Editing a nanobody against a NIPSNAP domain-containing protein, one step at a time

The target is a NIPSNAP domain-containing protein from Actinomycetes, and the binder is a nanobody, a single antibody domain that meets its target mainly through three loops called CDRs.

Target sequence: MSTVQLRRYQVKSGEMEGFVERWHLVLPARQQYGFEVLFAFVDRSTNQFVWAVSYEGDSDDFDAAEKRLMESPEGAAIRAEYQAADHRGRLPVELLDDMFITKVDVLHQIWPTT

Starting binder sequence: EVQLVESGGGLVRAGGSLRLSCAASLRIPPGIRRTFGWFRQDPGKEREFVAAIIWQRDFTSYPDSVKGRFTISKDNARNAVYLQMNNLKPEDTAVYYCAVVLIDKERYSLATYWGQGTQVTVSS

Predicted starting complex, target first:
């Protein structure tokens, strides 16, 4: 029914505030392109950012939607804004030491009920 | 609300050039970031990114399919952006749309406005 990605990001020391700020700008663009954010948390004990995002469809549908977002005016504007800012031009992924993404296409959702 | 008007489309032979214009009708409030982009679409196909420019910084971006052939630029006095298209190919035939994305970083919000489009036809 839906493709869900669980994303766990190991954030570089001292960069969590900057990462969260960048993530907040990406959120409305994802929503506009059919994504639903299920949750987002900062884990202060490990300095990780943990979130899940869903899209109605299979994994190919999810990937196609991400491509549409990346190639959209909103995607282009957000990338340009980060690349031009403060002479450093860092994208959100550049603030991470590591990124773990799990696609959960076949997991049974127990809560919330549909 | 921002209104965008494209012009400069037309029929041209392969290898030729065209310059598209996109004029914005209203002043964008101070403190709002703005990025203009050009996009193109054939009927029944997905819209394709072509070029973007950040108004305040002259930062430009292009996909590989047009890099080196197309150039986006701005004119502050005319509140307009341009797309110079060189070495045109039949595959560039499409309706070209101008868009602007306004970013309000304090509210974490985006607003996108599109023009009506201008037809570009490249004959073989």
């Amino acid at each position: 029914m839906s493709t869900v990605q669980l994303r766990r990001y190991q954030v570089k020391s001292g960069e969590m505030e900057g990462f969260v700020e960048r993530w907040h700008l990406v959120l409305p663009a994802r929503q506009q392109y059919g994504f639903e954010v299920l949750f987002a948390f900062v884990d202060r004990s490990t300095n990780q950012f943990v979130w899940a995002v869903s899209y109605e469809g299979d994994s190919d549908d999810f990937d196609a939607a991400e491509k549409r977002l990346m190639e959209s005016p909103e995607g282009a504007a957000i990338r340009a804004e980060y690349q031009a800012a403060d002479h450093r031009g860092r994208l959100p992924v550049e603030l991470l030491d590591d990124m773990f993404i799990t696609k959960v296409d076949v997991l049974h959702q127990i809560w919330p009920t549909t | 609300e921002v209104q965008l008007v494209e012009s400069g489309g037309g029929l041209v032979r392969a290898g030729g050039s065209l310059r598209l214009s996109c004029a914005a009708s209203l002043r964008i409030p101070p403190g709002i970031r703005r990025t203009f982009g050009w996009f193109r679409q054939d009927p029944g196909k997905e819209r394709e990114f072509v070029a973007a420019i950040i108004w305040q910084r002259d930062f430009t971006s292009y996909p590989d399919s047009v890099k080196g052939r197309f150039t986006i630029s701005k004119d502050n006095a005319r509140n307009a952006v341009y797309l110079q298209m060189n070495n045109l190919k039949p595959e560039d035939t499409a309706v070209y749309y101008c868009a602007v994305v306004l970013i309000d970083k304090e509210r974490y919000s985006l607003a996108t406005y599109w023009g009506q489009g201008t037809q570009v036809t490249v004959s073989s």

All structures and binding effects described here are computed from models of the interface, and none has been measured in an experiment. Residues are numbered sequentially along each chain as shown, not by an antibody scheme.

The first step makes the edit Pro30Ser. The parent sequence, meaning the best design so far, is here the starting binder. Its Pro30 sits in CDR1 and has no steady contact with the target. Pro30Ser is predicted to be binding-neutral, so the parent sequence stays as it is. Ser30 makes no steady contact either. Proline is rigid and serine is small and polar, but with neither one touching the target, the swap probably has little to act on.

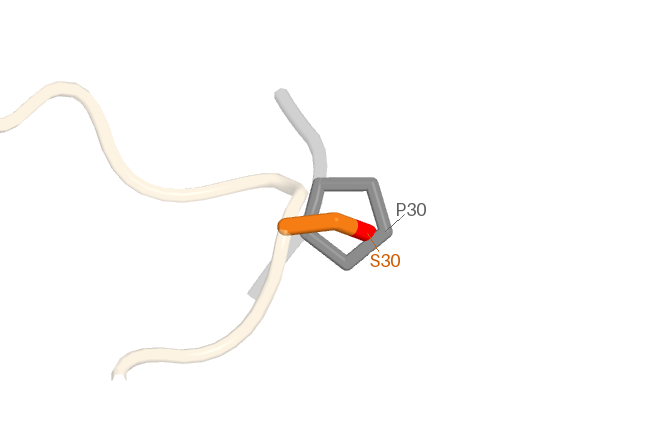
Close-up of Pro30Ser, with the old side chain in gray and the new one in orange; target residues would be blue, but none is close enough to be drawn. Each close-up shows one of several predicted models, with close polar atoms joined by dashes; the text follows the consensus of the predictions, so the two can differ.

The second step joins two edits, Phe59Ile + Val101Pro. In the parent sequence, Phe59 in CDR2 lies against the target's Ala80 and Gln83, while Val101 in CDR3 touches the target's Pro73, Glu74 and Ala77. Adding Phe59Ile + Val101Pro to the binder should make binding weaker, according to the model, and the pair is dropped. Ile59 keeps only Gln83, and Pro101 keeps Pro73 and Ala77 but loses Glu74. Binder residues Arg33, Ile54 and Lys105 pick up new target contacts, while Thr35 and Arg57 lose theirs. Isoleucine is smaller than phenylalanine and has no aromatic ring, which may explain the lost contact with Ala80, but the two edits cannot be judged separately.

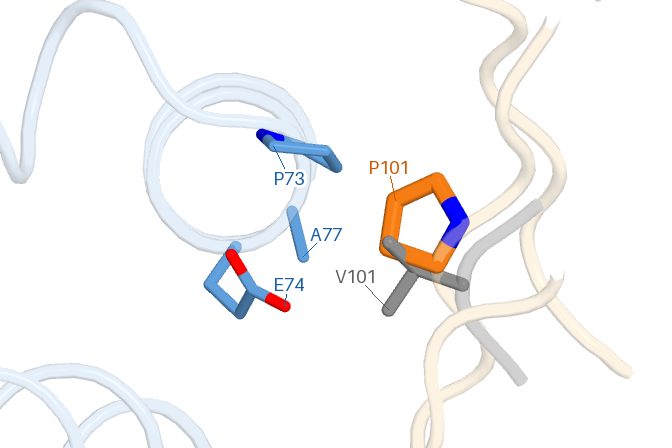
Close-up of Val101Pro, with target residues Pro73, Glu74 and Ala77.

The third step is Ile28Thr. Ile28 is in CDR1 and has no steady contact with the target. Should the binder carry Ile28Thr, its affinity for the target is predicted to rise, so the edit is kept and the parent sequence now has Thr28. The new threonine does not touch the target either. The one recorded change at the interface is elsewhere: the backbone of the binder's Phe49, a framework residue, now forms a hydrogen bond with the target's Glu71. That bond may contribute, but nothing in the contacts shows how residue 28 would bring it about.

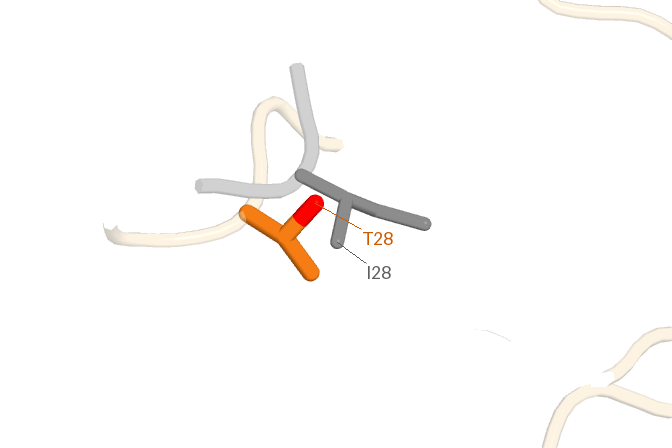
Close-up of Ile28Thr, with no target residue close enough to be drawn.

The fourth step returns to CDR3 with Val101Met. In the parent sequence, Val101 now rests against Pro73 and Ala77 of the target. Per the model, binding after Val101Met moves sharply downward relative to the parent sequence, which therefore keeps its valine. The model does not settle on a trustworthy placement for this variant, so no new contacts can be read from it. Methionine is longer and more flexible than valine, and a likely reason is that the space beside Pro73 and Ala77 suits a compact side chain.

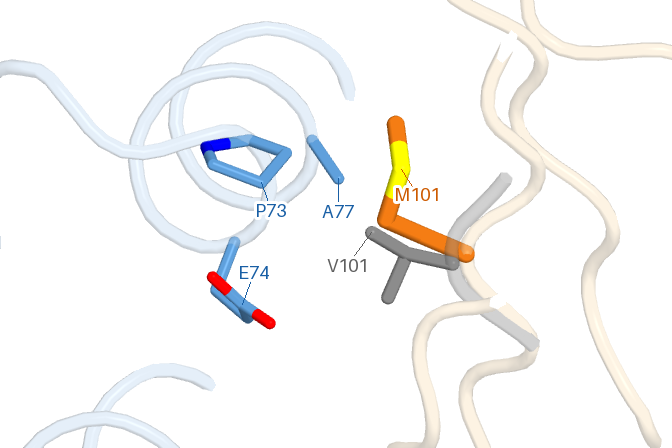
Close-up of Val101Met, with target residues Pro73, Glu74 and Ala77.

The fifth step is Ile103Phe, also in CDR3. Ile103 of the binder lies against the target's Glu81. For Ile103Phe, predicted binding persists essentially unchanged relative to the parent sequence, and the edit is not carried forward. Phe103 leaves Glu81 and settles against Leu25. Around it, Ser61 gains a hydrogen bond to Gln83 and Val101 touches Glu74, but the binder's Glu46 comes close to the target's Glu71, which has the same charge. The hydrogen bonds from Phe49 to Glu71 and from Arg57 to Ala84 are lost. Phenylalanine is as greasy as Leu25, so its new contact may offset what is given up.

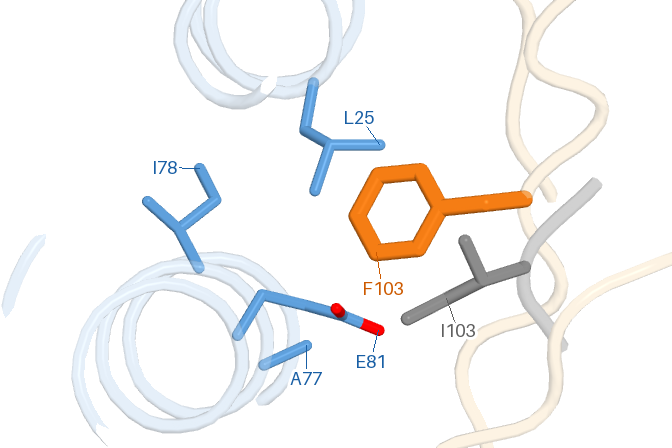
Close-up of Ile103Phe, with target residues Leu25, Ala77, Ile78 and Glu81.

The sixth step combines Arg57His + Ile103Phe. Arg57, in CDR2, touches Ala84 of the target and has a hydrogen bond to its backbone, while Ile103 again rests against Glu81. Arg57His + Ile103Phe is predicted to be a large loss for binding, and the parent sequence stands. His57 has no steady contact with the target, and Phe103 again moves to Leu25. Arg33 touches Glu81 and Leu110 reaches Pro28, but Glu46 is once more near Glu71, and the Phe49 hydrogen bond is gone. Since Ile103Phe alone is predicted to be neutral, suspicion falls on His57 or on the combination, though the lost contacts do not fully explain so large a drop.

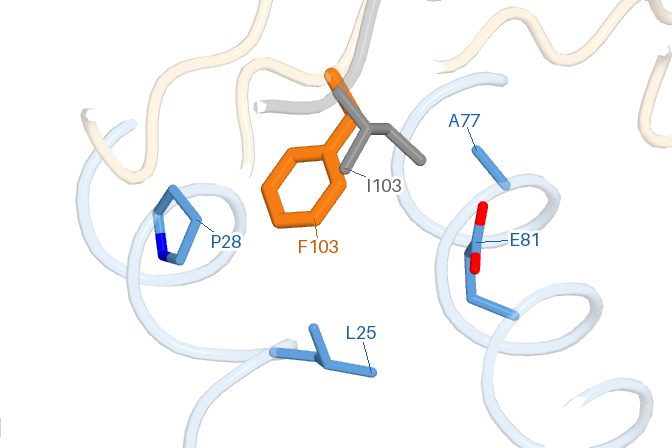
Close-up of Ile103Phe from the paired edit, with target residues Leu25, Pro28, Ala77 and Glu81.

The seventh step is Tyr108Thr. Tyr108, in CDR3, places its aromatic ring against His24 of the target. Adding Tyr108Thr to the binder should make binding no different, by the model's estimate, so the parent sequence keeps its tyrosine. Thr108 still touches His24 and adds Pro28. Ser61 gains a hydrogen bond to Gln83, while Arg57 loses its own to Ala84. Threonine is much smaller but still has a nonpolar methyl group, which may be enough for this contact and would mean that an aromatic ring is not essential here.

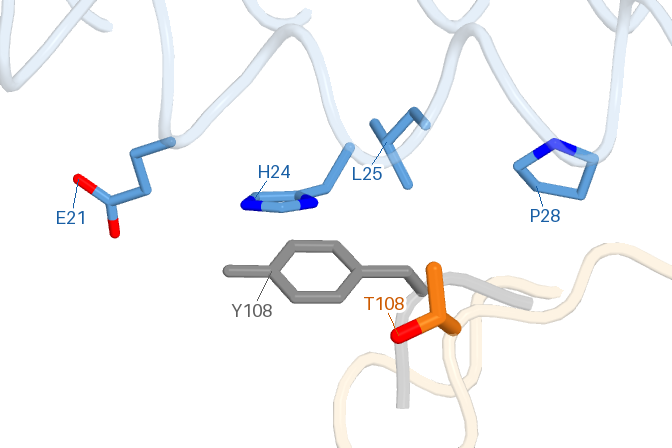
Close-up of Tyr108Thr, with target residues Glu21, His24, Leu25 and Pro28.

The eighth step is Arg57Ile. It removes the same arginine in CDR2, with its contact and hydrogen bond to Ala84. Should the binder carry Arg57Ile, its affinity for the target is expected to hold steady, and the edit is not adopted. Ile57 has only a faint contact with Ala84, while the binder's Glu46 now lies against the target's Arg68. Isoleucine cannot replace the lost side-chain hydrogen bond, so that bond probably adds little on its own. By the same reasoning, its loss cannot by itself account for the drop seen with His57.

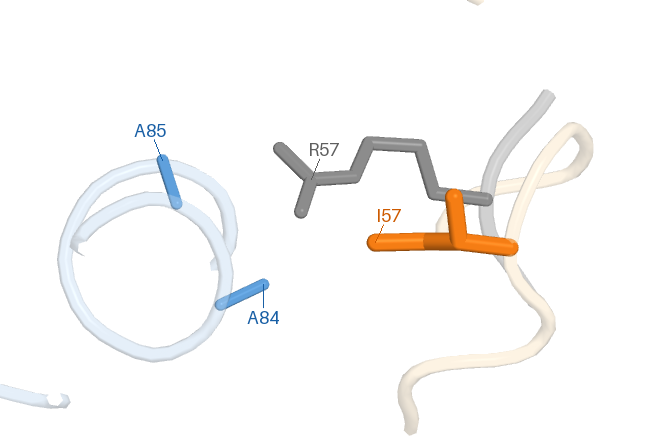
Close-up of Arg57Ile, with target residues Ala84 and Ala85.

The ninth step puts two prolines in at once, Arg57Pro + Val101Pro. Arg57 holds its usual place at Ala84, and Val101 touches Pro73 and Ala77. Per the model, binding after Arg57Pro + Val101Pro moves far downward relative to the parent sequence, which is left unaltered. Pro57 only grazes Gln83, while Pro101 keeps both of valine's contacts. Lys105 gains Leu25, but the Phe49 hydrogen bond to Glu71 is lost, as are the contacts of Phe59 with Ala80 and of Leu110 with Ala29. Proline restricts the backbone, so one or both loops may no longer take up their preferred shape; which proline matters more is unknown.

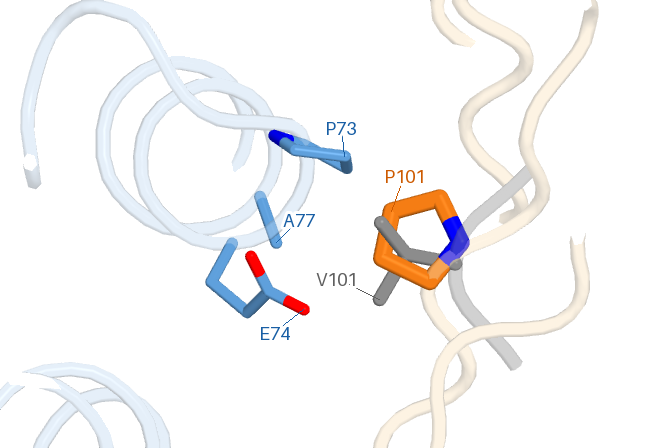
Close-up of Val101Pro from the paired edit, with target residues Pro73, Glu74 and Ala77.

The tenth step is Ile103Leu, at the CDR3 position that touches Glu81. For Ile103Leu, predicted binding deteriorates relative to the parent sequence, and isoleucine stays. Leu103 turns from Glu81 to Ile78. Tyr108 gains Leu25, and Phe49 loses its hydrogen bond to Glu71. Leucine and isoleucine are equal in size and similarly greasy, differing in where they branch, so the likely issue is the shape of the side chain rather than its hydrophobicity.

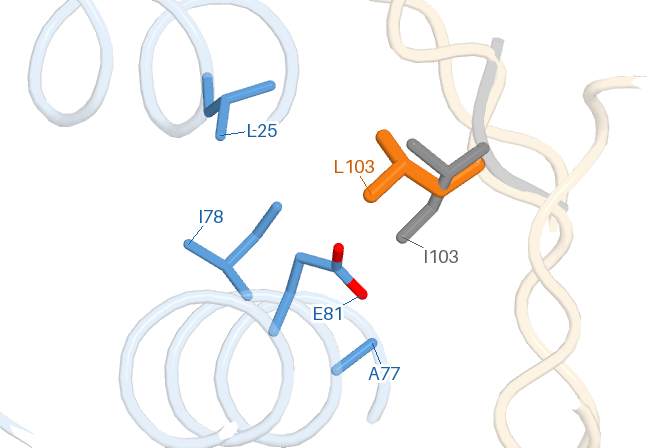
Close-up of Ile103Leu, with target residues Leu25, Ala77, Ile78 and Glu81.

The eleventh step pairs Tyr108Leu + Leu110Met, both in CDR3. Tyr108 lies against His24, and Leu110 against Ala29 and Glu74. Tyr108Leu + Leu110Met is binding-neutral in the prediction, and the parent sequence is retained. Leu108 moves to Pro28. Met110 keeps Ala29 and Glu74, adds Ile78, and gains a hydrogen bond from its backbone to Gln32, while Ile103 loses its contact with Glu81. Both new side chains are nonpolar and still find partners on the target, which may be why the pair breaks even, though either could be hiding an effect of the other.

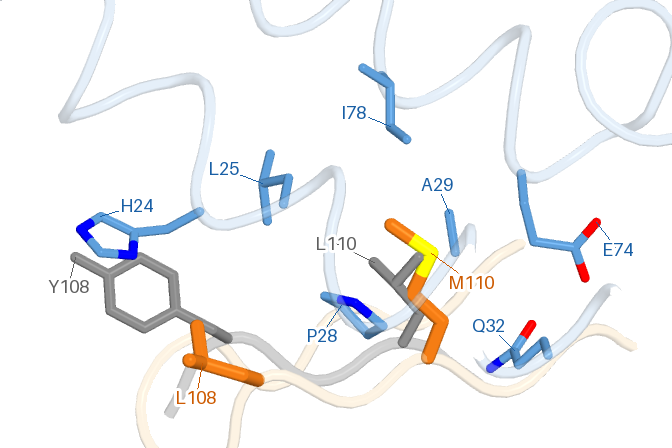
Close-up of Tyr108Leu and Leu110Met, with target residues His24, Leu25, Pro28, Ala29, Gln32, Glu74 and Ile78.

The twelfth step is Leu110Gln. It changes the same leucine, with its contacts to Ala29 and Glu74, into a polar residue. Adding Leu110Gln to the binder should make binding weaker, the model suggests, and the edit is set aside. Gln110 touches Pro28 and Ala29 and forms a hydrogen bond to Gln32. Lys105 gains Leu25, but Phe49 and Arg57 lose their hydrogen bonds, and Phe59 loses Ala80. Glutamine is poorly suited to nonpolar surroundings, and its new hydrogen bond apparently does not make up for the greasy side chain it replaces.

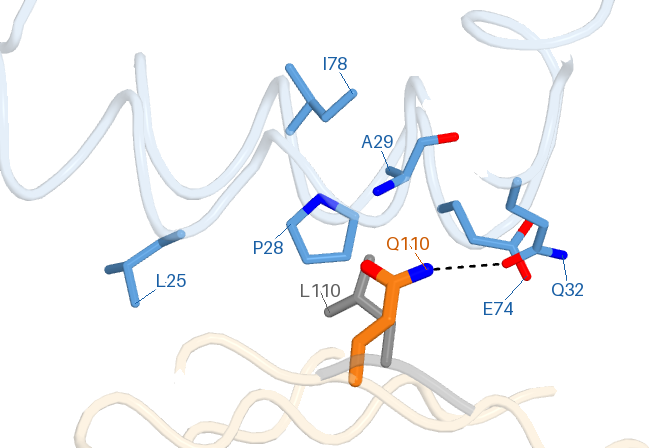
Close-up of Leu110Gln, with target residues Leu25, Pro28, Ala29, Gln32, Glu74 and Ile78.

The thirteenth step is Lys105Tyr. Lys105, in CDR3, forms a salt bridge with the target's Glu81. Should the binder carry Lys105Tyr, its affinity for the target is predicted to rise, and the parent sequence takes on Tyr105. The salt bridge is replaced by a hydrogen bond to the same Glu81, and the tyrosine also rests against Glu81 and Leu25. Tyrosine is both aromatic and polar, so it can probably serve the greasy leucine and the charged glutamate together.

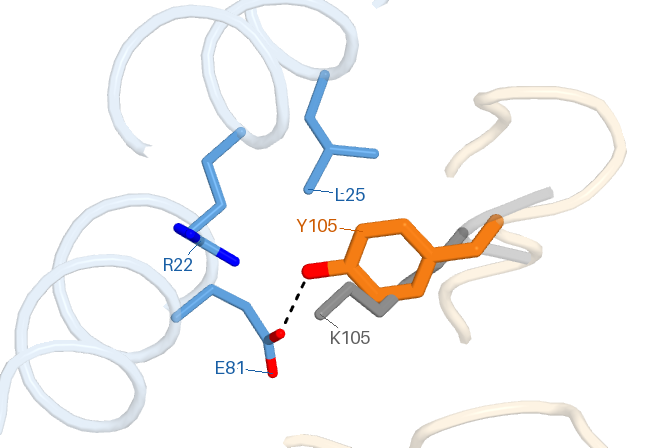
Close-up of Lys105Tyr, with target residues Arg22, Leu25 and Glu81.

The fourteenth step is Ile103Pro. With Tyr105 in place, Ile103 touches both Leu25 and Glu81. Per the model, binding after Ile103Pro moves steeply downward relative to the parent sequence, and isoleucine remains. The model gives no reliable placement for this variant, so its contacts cannot be described. Proline offers less side chain than isoleucine and stiffens the backbone, and either property could upset this part of CDR3.

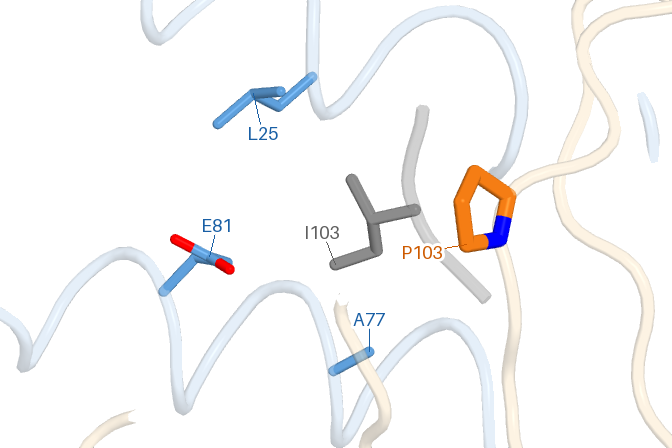
Close-up of Ile103Pro, with target residues Leu25, Ala77 and Glu81.

The fifteenth step joins Glu106Pro + Ala111Thr. Both positions are in CDR3, and neither Glu106 nor Ala111 has a steady contact with the target. For Glu106Pro + Ala111Thr, predicted binding improves relative to the parent sequence, and both edits are carried forward. Pro106 and Thr111 do not touch the target either, but Leu110, which lies between them, now reaches Leu25 and Ile78. The edits may act indirectly by favoring a loop shape that presents Leu110 well; how much each contributes cannot be said.

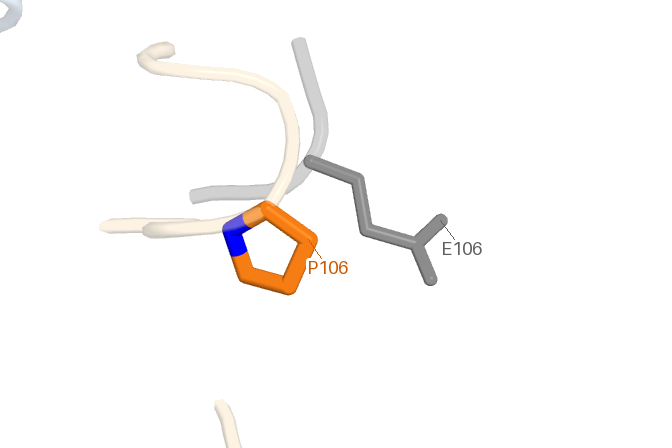
Close-up of Glu106Pro, with no target residue close enough to be drawn.

The sixteenth step is Leu110Ser, which alters the leucine now resting against Leu25 and Ile78. Leu110Ser is predicted to be a large loss for binding, and the leucine is kept. Ser110 has only a hydrogen bond to Gln32, and the whole binder shifts on the target. Glu46 forms a salt bridge with Lys67 but also nears the like-charged Glu71, and Val101 gains Glu74. Phe39 and Phe49 both lose their contacts with Glu71, including the backbone hydrogen bond of Phe49. Serine is small and polar, so it probably cannot fill the nonpolar role of leucine.

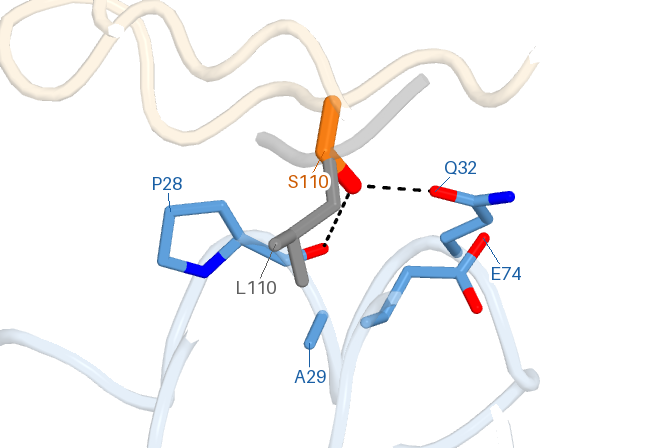
Close-up of Leu110Ser, with the old binder laid onto the new pose and target residues Pro28, Ala29, Gln32 and Glu74.

The seventeenth step is Thr112Tyr. Thr112, near the end of CDR3, touches Pro73 and has a hydrogen bond to Glu74. Adding Thr112Tyr to the binder should make binding much weaker, on the model's reckoning, and threonine stays. Tyr112 lies against both Pro73 and Glu74 but has no hydrogen bond to the glutamate, and Phe59 loses Ala80. Tyrosine is far bulkier than threonine, so crowding at this spot, along with the lost hydrogen bond, is a plausible cause.

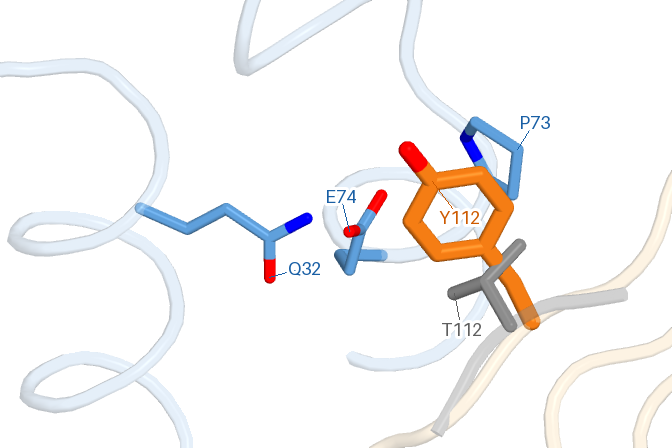
Close-up of Thr112Tyr, with target residues Gln32, Pro73 and Glu74.

The eighteenth step pairs Arg57Phe + Ser109Asp. Arg57 now touches Ala84 without its hydrogen bond, and Ser109 in CDR3 has only a marginal contact with Leu25. Should the binder carry Arg57Phe + Ser109Asp, its affinity for the target is predicted to fall, and neither edit is kept. Phe57 moves to Asp86, and Asp109 has no steady contact. Tyr108 gains Leu25, but Leu110 loses both Leu25 and Ile78. A charged aspartate is a poor match for the greasy Leu25, which may matter, but the share of each edit remains open.

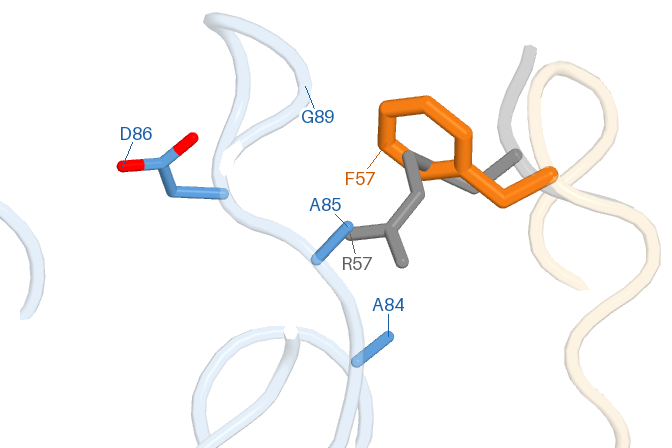
Close-up of Arg57Phe, with target residues Ala84, Ala85, Asp86 and Gly89.

The best design overall is the parent sequence left after this last step. It carries Ile28Thr, Lys105Tyr, Glu106Pro and Ala111Thr, and it is predicted to bind far better than the starting binder.

Final binder sequence: EVQLVESGGGLVRAGGSLRLSCAASLRTPPGIRRTFGWFRQDPGKEREFVAAIIWQRDFTSYPDSVKGRFTISKDNARNAVYLQMNNLKPEDTAVYYCAVVLIDYPRYSLTTYWGQGTQVTVSS

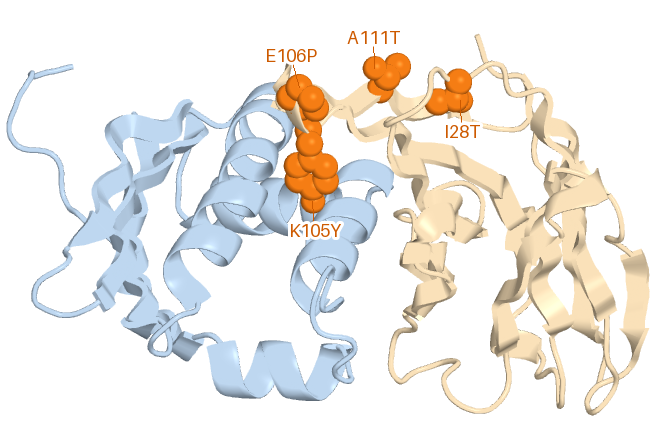
The whole final complex, with the target in pale blue, the binder in pale orange, and the side chains that differ from the start as orange spheres.

What the predictions favor for this target is a mostly nonpolar CDR3 with a few well-placed polar contacts. At position 110, a greasy side chain suits the area around Leu25, Ala29 and Ile78: leucine serves well, methionine looks acceptable in a paired edit, and polar glutamine and serine are both predicted to cost binding. Position 103 favors isoleucine, with phenylalanine about equal, while leucine and especially proline are best avoided. Position 101 favors compact valine over methionine; proline there appears only in losing pairs, so its own effect is uncertain.

Position 105 favors tyrosine, which meets both Leu25 and Glu81. Position 112 favors small threonine, which can bond to Glu74, over bulky tyrosine. Position 108 is more permissive, since threonine alone is predicted to be as good as tyrosine. At position 57, arginine can give way to isoleucine, but histidine, proline and phenylalanine all occur in losing pairs and deserve caution. Residues that never touch the target can still matter, as Ile28Thr and the pair Glu106Pro + Ala111Thr suggest.

The rest of the modelled interface includes Arg33, which forms a salt bridge with Glu81, and the aromatic residues Phe39, Phe49, Phe59 and Trp114. Of these, only Phe59 was changed, and only within a losing pair, so keeping them all is the cautious choice rather than a tested rule.